# Reading a nanobody interface edit by edit: a MarR-type target

The starting design is a nanobody modelled against a helical surface of an HTH marR-type domain-containing protein from Actinoplanes. Every structure and binding outcome described here comes from computation, not experiment.

Target sequence: MTAVRALVTEAVALRRTLSRRSGLTETELDALDHLVESPSTPSELARLLDVSTAASTGVVDRLERRGHVERRKHPTDRRRLEIHVTDHGRAELLRYLTPMLHALTELDQRMSPDERATVIRFLTGAQAAFRAVDGR

Starting nanobody: QVQLQESGGGSVQAGGSLRLSCVASGSSASFDFRDWYRQAPGKQRELVAGIYNEDDVIYGDFVKGRFTISRDNAKNTVYLQMDSLKPEDTAVYYCAALVLGRRGGFTRYWGHGTQVTVSS

Here is the predicted structure of the unmutated complex.
């Protein structure tokens, strides 16, 4: 599957490009990816990133200094803080991805509904194939 | 969710001007990348202009300085000022929004479109 391998190669290159253009490390970008999905405490984030709590705190501190995240009171435990992506952080992520998203919009509008369904089916199968390496 | 409503379309003579508006409602309306697309009969939609904040805008090549995109986040509204209109600008103009959701997915929303007709 030459096309699948090429796509994976480009996705890896995209992460490096985002890191270079944003000035964020790949770990910081990983943190933002998780936090966009769901707010987290520093300890929860450390587990998600597979790093120490100290390293997680350092990542959060750097992101907060850049205005990408902020600490808020935890909704169910007032003694703890929860980390949220700011509006600025969301906008910055969109900024760097916009050329790719415009290109994908053009690609999508050239597809018929049947073609789109076939692509989704293939990509779903490819994800399952990737997980098979790890038995997931 | 984002809902988009275009307005400001209509008929105008060649060389004239129109200002399109796109009002967004919903939880993410001020944090989107907002685009204008257009579609003439029998043609594919094409990007006219896009904006995510006032410092970062893009234009399609055919615009050649004739159109200006802007946004007013207090009103959740994006504008397209169209000057020096030509008959080939006749199309349905669609507002679109691209949002990075809380679950990390990108979602594109489309308005219903507004007709622009330019007479020679």
């Amino acid at each position: 599957m030459t096309a699948v391998r090429a796509l994976v190669t480009e996705a890896v290159a995209l992460r490096r490009t985002l890191s270079r253009r944003s000035g964020l490390t790949e770990t910081e970008l990983d943190a933002l990816d998780h936090l966009v999905e769901s707010p987290s405490t520093p300890s929860e984030l450390a587990r998600l990133l597979d790093v120490s709590t100290a390293a997680s705190t350092g990542v959060v501190d750097r992101l907060e200094r850049r205005g990408h995240v902020e600490r808020r009171k935890h909704p169910t435990d007032r003694r703890r803080l929860e980390i949220h992506v700011t509006d600025h952080g969301r906008a910055e992520l969109l900024r760097y991805l916009t050329p790719m998203l415009h290109a994908l919009t053009e690609l999508d509008q050239r597809m018929s509904p049947d073609e789109r369904a076939t692509v989704i089916r293939f990509l779903t199968g490819a994800q399952a194939a990737f997980r098979a390496v790890d038995g997931r | 969710q984002v809902q988009l409503q275009e307005s400001g379309g209509g008929s105008v003579q060649a060389g004239g001007s129109l200002r399109l508006s796109c009002v967004a409602s919903g939880s993410s309306a001020s944090f989107d990348f907002r685009d204008w697309y257009r579609q003439a009969p029998g043609k594919q939609r094409e990007l006219v202009a896009g904006i995510y904040n006032e410092d970062d805008v893009i234009y399609g090549d055919f615009v050649k300085g004739r159109f200006t995109i802007s946004r007013d986040n207090a009103k959740n509204t994006v504008y397209l000022q169209m000057d020096s209109l030509k008959p080939e600008d006749t199309a349905v103009y669609y507002c679109a929004a691209l949002v990075l959701g809380r679950r990390g997915g990108f979602t594109r929303y489309w308005g219903h479109g507004t007709q622009v007709t330019v007479s020679s």

Numbering runs sequentially along each chain and follows no antibody scheme.

In the binder's CDR1, F31 rests against target D87, F33 against target T98 and H102, and D35 hydrogen-bonds to that histidine. In CDR2, binder Y52 and D56 meet target R95, the aspartate through a salt bridge. In CDR3, binder L98, L100 and F106 cover target V36, L93, L94, L97 and L101, while binder R108 hydrogen-bonds to target T105.

Each round edits the binder and compares it with the parent sequence, the best design up to that point.

## 1. D56I

Claim: D56I is predicted to bind better than the parent sequence. Agree or disagree?

Result: Disagree; predicted binding is far worse. Binder D56 in CDR2 pairs with the positive charge of target R95. Isoleucine cannot form that salt bridge, which probably explains why the variant has no reliable placement on the target. The starting design remains the parent sequence.

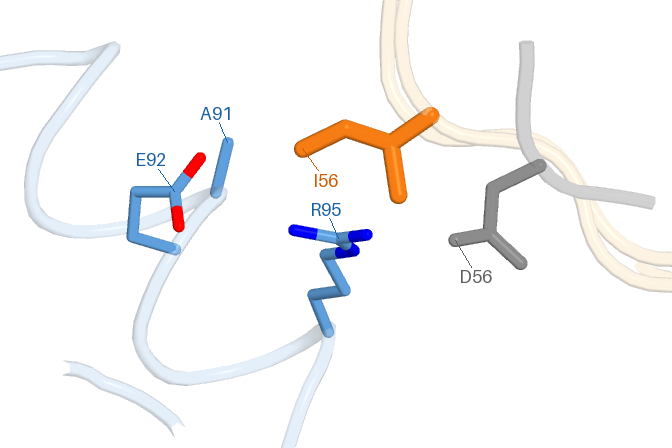
D56I near target A91, E92 and R95, with the old side chain gray, the new one orange and target residues blue. Dashes in these pictures mark polar contacts in a single prediction; the text goes by what most predictions agree on, which may be fewer bonds.

## 2. D56I and L100M

Can you tell whether D56I with L100M compromises predicted binding?

Result: Yes, severely. Besides removing the salt bridge, this pair replaces the CDR3 leucine touching target V36 and L93 with a more flexible methionine. The pose becomes uncertain. D56I does as much alone, so we learn only that methionine does not rescue it. Neither edit is kept.

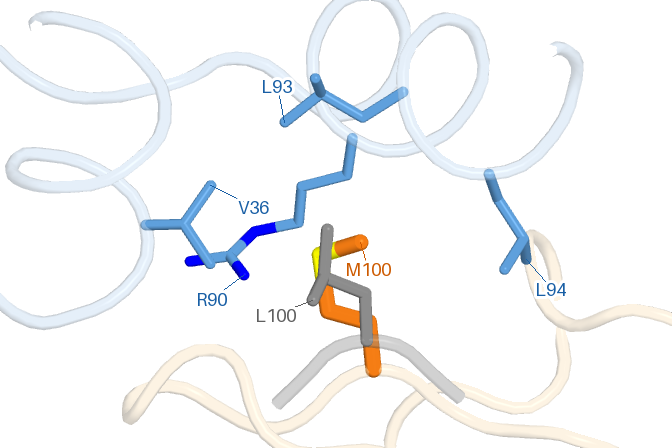
L100M near target V36, R90, L93 and L94.

## 3. D35E and R102N

Consider D35E with R102N. Does the pair raise, lower or preserve predicted binding?

Result: It lowers it sharply. Removing the charge of binder R102 in CDR3 might ease repulsion from nearby target R90, while lengthening binder D35 might upset its hydrogen bond to target H102. With no dependable pose and two edits at once, the cause stays open. Both are dropped.

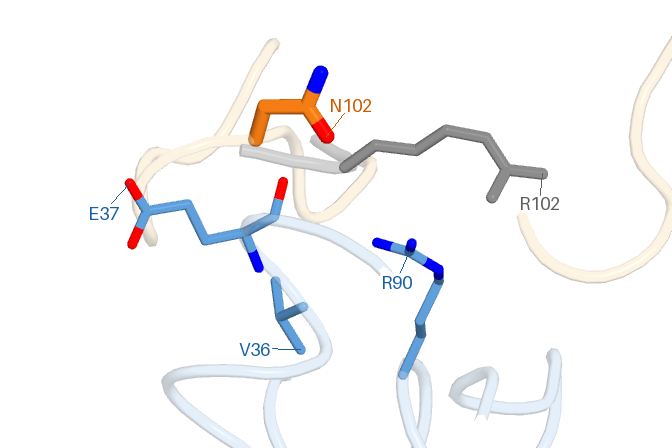
R102N near target V36, E37 and R90.

## 4. L100M and R102F

Claim: L100M with R102F is predicted to outperform the parent sequence. Agree or disagree?

Result: Disagree; it is predicted to bind worse. Both CDR3 positions now carry hydrophobic side chains, and the like-charge encounter with target R90 is gone, yet the binder finds no convincing position. The contacts do not reveal which edit is responsible, and neither is retained.

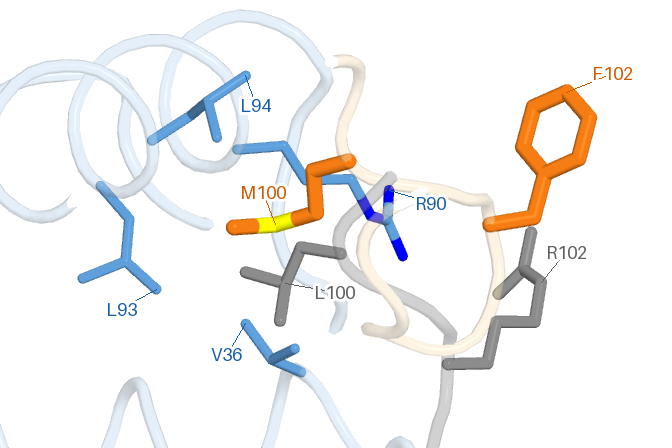
L100M and R102F near target V36, R90, L93 and L94.

## 5. D35Y

Does D35Y compromise binding in the model?

Result: Yes, predicted binding weakens. Binder D35 both touches and hydrogen-bonds to target H102. Tyrosine can hydrogen-bond too, but its hydroxyl sits at the far end of a bulky ring. The modelled pose is unreliable, so poor reach or crowding is only a plausible explanation. Aspartate stays.

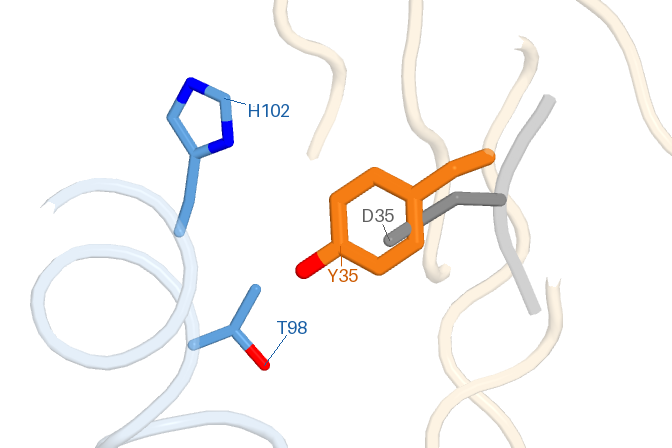
D35Y near target T98 and H102.

## 6. F106P

Consider F106P. Is it expected to raise, lower or preserve binding?

Result: It lowers predicted binding. Binder F106 in CDR3 spreads over target L94, L97 and L101. Proline offers much less hydrophobic surface and restricts the backbone, either of which could explain why no clear pose emerges. The parent sequence is unchanged.

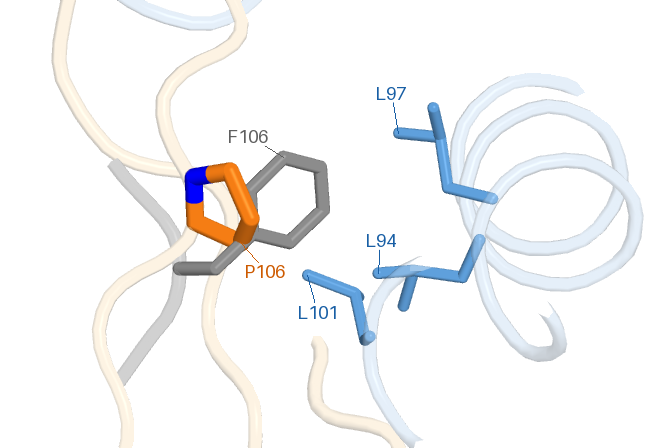
F106P near target L94, L97 and L101.

## 7. Y52K and G104D

Claim: Y52K with G104D improves predicted binding. Agree or disagree?

Result: Disagree; it is predicted to be far worse, with no trustworthy pose. Binder Y52 in CDR2 lies along target R95, and binder G104 in CDR3 grazes target V36 and E37. Each edit could therefore put a charge beside a like charge, though their effects cannot be separated. Both are discarded.

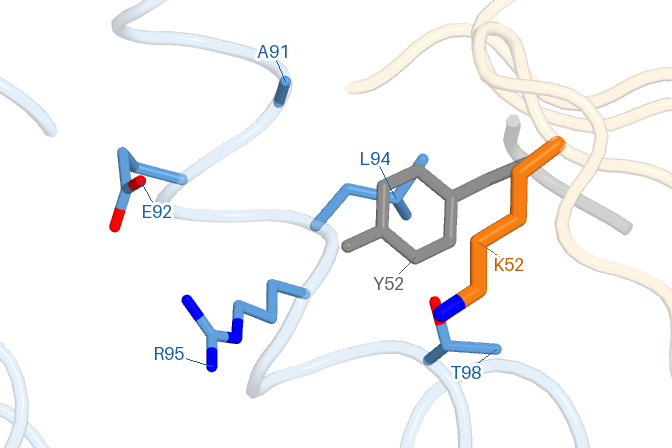
Y52K near target A91, E92, L94, R95 and T98.

## 8. G101A and G104F

Would you expect G101A with G104F to compromise binding?

Result: It doesn't; predicted binding strengthens. Binder position 101 in CDR3 gives up a backbone hydrogen bond to target R90 and now just brushes target D33. Binder position 104, previously almost out of contact, sets a ring against target L18 and L97.

The whole pose shifts. Binder F33 and Y52 gain contact with target L94, and framework L47 meets target H102. Binder F33 leaves target T98, binder I58 leaves target H102, and binder L98 leaves target L94. Burying the ring among leucines is an appealing explanation, but neither edit is tested alone. Both enter the parent sequence.

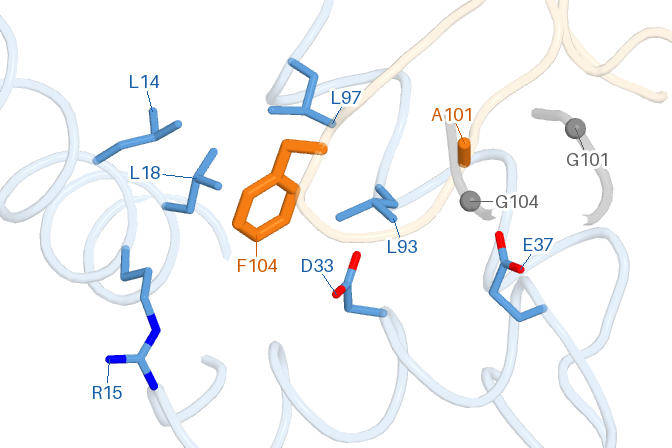
G101A and G104F near target L18, D33 and L97, with the old binder laid onto the new pose.

## 9. D32E and Y52M

Consider D32E with Y52M. Does predicted binding rise, fall or hold?

Result: It falls. In the current pose, binder D32 in CDR1 forms a salt bridge with target R90. Glutamate has the same charge but makes no lasting contact. At binder position 52, methionine keeps target L94 and R95 but loses A91. Either loss may matter, and binder F33 regaining target T98 does not compensate. Neither edit stays.

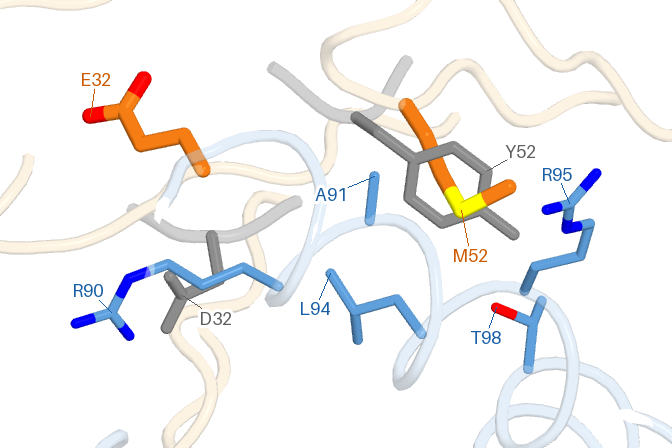
Y52M and D32E near target R90, A91, L94 and R95.

## 10. E54D

Claim: E54D is a better predicted binder than the parent sequence. Agree or disagree?

Result: Agree, and by a wide margin. Binder E54 in CDR2 has no consistent target partner. Aspartate, one methylene shorter, settles against target A91 and forms a salt bridge with R95. The shorter side chain seems to hold the charge where it is useful. Binder L98 also recovers target L94, while binder R108 loses its hydrogen bond to target T105. E54D is carried forward.

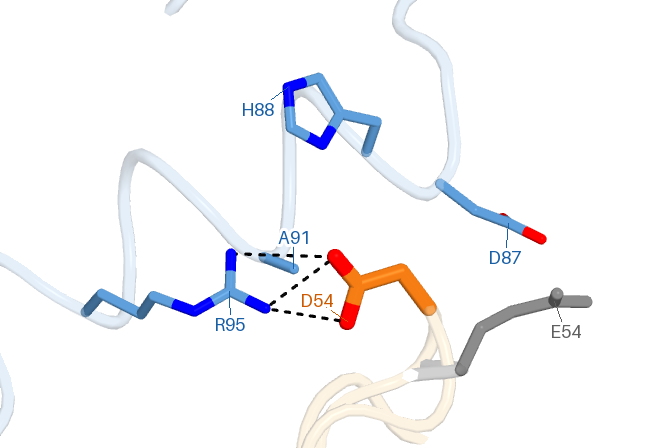
E54D near target D87, H88, A91 and R95.

## 11. F106L

Can you tell whether F106L compromises predicted binding?

Result: No, it remains about equal. Binder F106 now touches target L101 and L104, whereas leucine touches target M100 and L101. Binder L100 also trades target L94 for L93. Together with the proline result, this suggests that a sizeable hydrophobic side chain suits the site, aromatic or not. The parent sequence keeps phenylalanine.

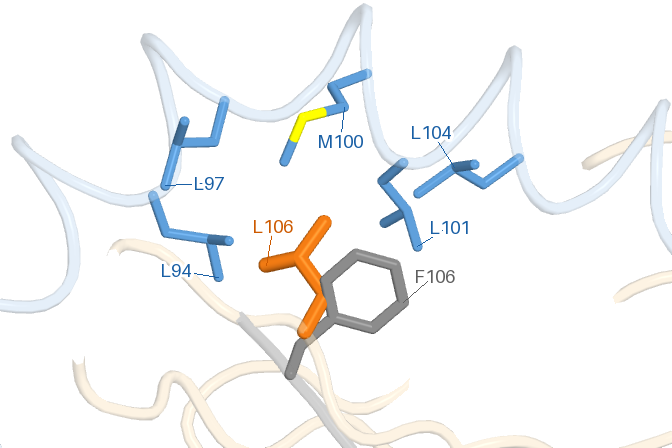
F106L near target L97, M100, L101 and L104.

## 12. L100I and R103K

Consider L100I with R103K. Does the pair raise, lower or preserve modelled binding?

Result: It roughly preserves it. Isoleucine keeps the contact with target L94 and adds V36 and R90. Binder position 103 in CDR3 retains its hydrogen bond to target D33, reasonably enough for a bond involving the backbone. Binder R102 loses its hydrogen bond to target H34, perhaps offsetting the added contacts. Neither edit is adopted.

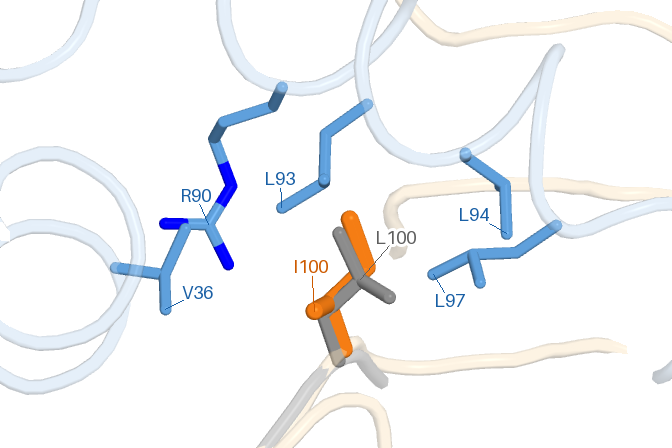
L100I near target V36, R90 and L94.

## 13. R102H

Claim: R102H is predicted to beat the parent sequence. Agree or disagree?

Result: Disagree; predicted binding is much worse. In the shifted pose, binder R102 lies against target D33, H34 and E37. It forms a salt bridge with D33, a hydrogen bond with H34 and a backbone hydrogen bond with E37. Histidine is shorter and mostly neutral, so it probably cannot sustain this network, and the pose is no longer well defined. Arginine stays.

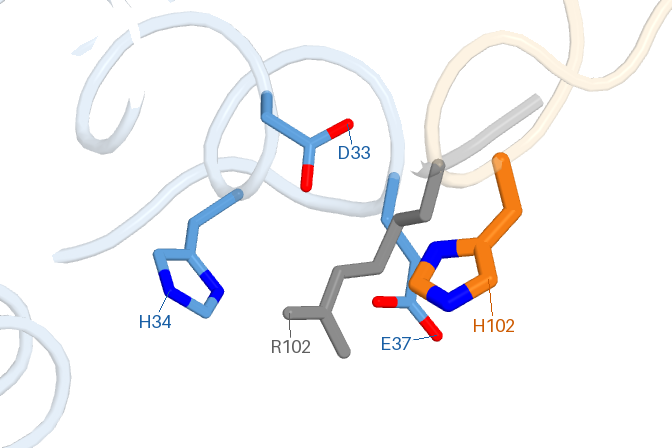
R102H near target D33, H34 and E37.

## 14. D32N and R102K

Does D32N with R102K compromise the expected binding?

Result: Yes, heavily. Binder N32 still touches target R90 but has no charge for the salt bridge. Binder K102 stays positive yet retains only contact with target E37, perhaps because it lacks arginine's broad hydrogen-bonding group. Framework Y37 also loses its hydrogen bond to target H102, and binder F104 leaves target L93. Two salt bridges vanish together, so neither edit can take sole blame. Both are dropped.

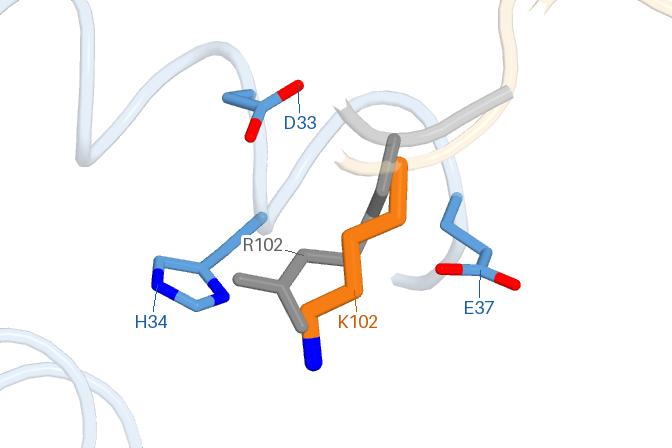
R102K near target D33, H34 and E37.

## 15. D56I and R108Q

Consider D56I with R108Q. Is binding predicted to rise, fall or hold?

Result: It is predicted to fall. Binder I56 touches target A91 but forfeits the salt bridge to R95. Binder position 108 leaves target L101 and only skims target T105 and D108. Binder F33 and D35 gain contacts with target H102, while binder Y37 and Y52 lose hydrogen bonds. The outcome echoes round 1, suggesting D56 still matters with D54 present, although R108Q may contribute. Neither edit is kept.

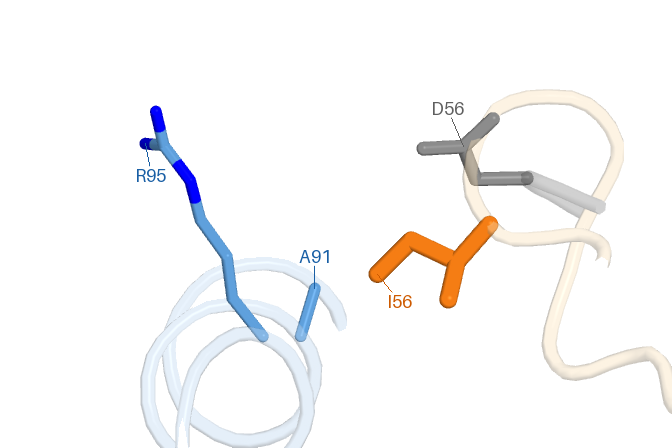
D56I near target A91 and R95.

## 16. A101P

Claim: A101P gives a better modelled binder. Agree or disagree?

Result: Disagree; predicted binding is worse. Neither side chain makes much contact with the target, but the neighbors change: binder R102 loses its hydrogen bond to target H34, and binder F104 loses target L93. Proline's constrained backbone may distort the loop that presents them. Alanine stays.

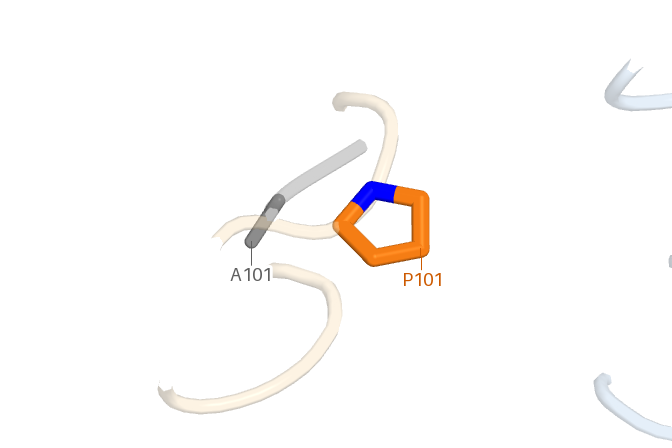
A101P, with no target residue close enough to be drawn.

## 17. N53I

Can you tell whether N53I compromises predicted binding?

Result: It doesn't; it improves it. Binder position 53 in CDR2 touches target D87 before and after, and neighboring binder D54 now touches D87 too. Branched isoleucine might steady the loop, but the contacts do not clearly explain the gain. N53I joins the parent sequence.

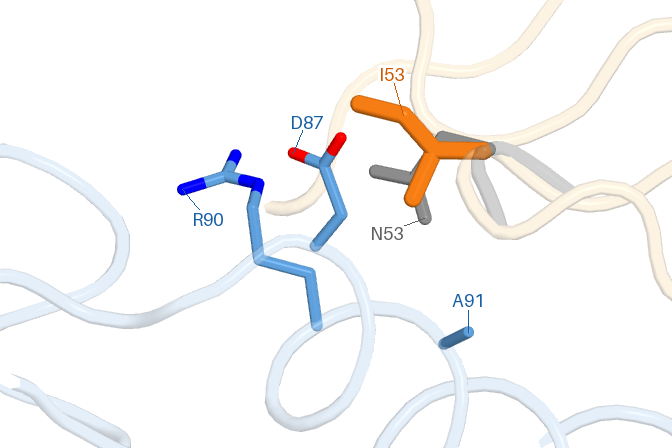
N53I near target D87, R90 and A91.

## 18. R103L

Consider R103L. Does it raise, lower or preserve predicted binding?

Result: It leaves it about the same. Leucine keeps the backbone hydrogen bond to target D33 and adds contact with target L18, L29, D33 and L93. Elsewhere, binder L100 trades close packing with target R90 and L94 for a backbone hydrogen bond to R90. Binder R102 gains a salt bridge to target E37 but stops lying against D33. These changes may cancel, and the edit is not kept.

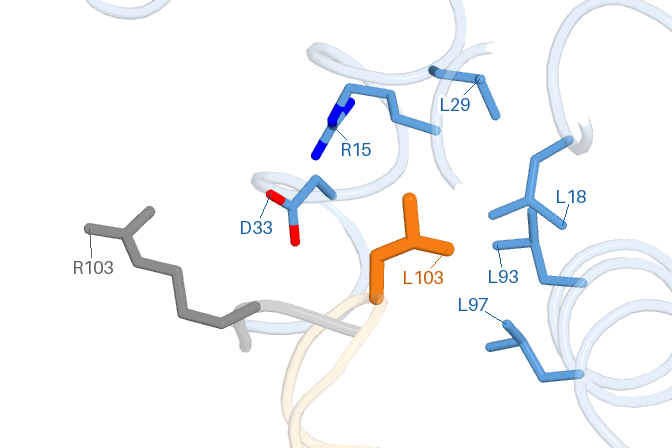
R103L near target L18, L29, D33 and L93, with the old binder laid onto the new pose.

## What the predictions favor

The best design is the one from round 17, carrying N53I, E54D, G101A and G104F. It has a confidently modelled interface and is predicted to bind far better than the start.

Final nanobody: QVQLQESGGGSVQAGGSLRLSCVASGSSASFDFRDWYRQAPGKQRELVAGIYIDDDVIYGDFVKGRFTISRDNAKNTVYLQMDSLKPEDTAVYYCAALVLARRFGFTRYWGHGTQVTVSS

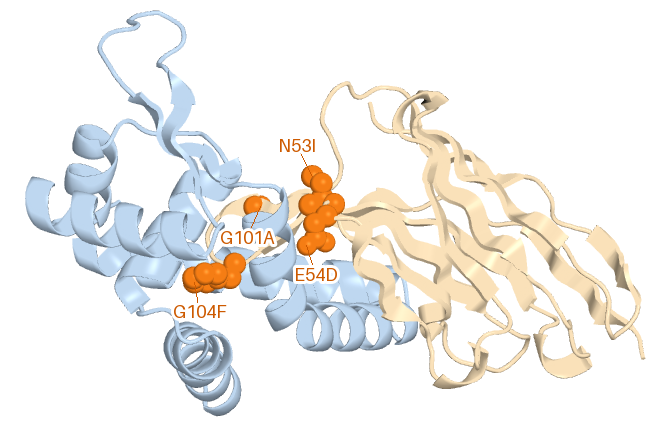
The whole final complex, with the target pale blue, the binder pale orange and side chains that differ from the start as orange spheres.

The predictions favor hydrophobic cover for the target's leucines. Binder F104 meets target L18, L29, L93 and L97, while binder F33, L98, L100 and F106 share target L94 and L101. There is some freedom here: leucine serves at binder position 106, and isoleucine at 100 is tolerated alongside K103.

Around that patch, they favor precisely placed charges: aspartates at binder positions 54 and 56 for target R95, aspartate at 32 for target R90, and arginine at 102 for target D33, H34 and E37. Binder Y52 lies across target A91, L94 and R95 and hydrogen-bonds to T98. Isoleucine is preferred to asparagine at binder position 53, and framework Y37 and L47 meet target H102.

The edits to avoid are proline at binder positions 101 or 106, tyrosine at 35, histidine at 102 and anything that removes the salt bridges. Similar charge does not guarantee similar contacts, and extra contacts, as at binder position 103, do not guarantee better predicted binding.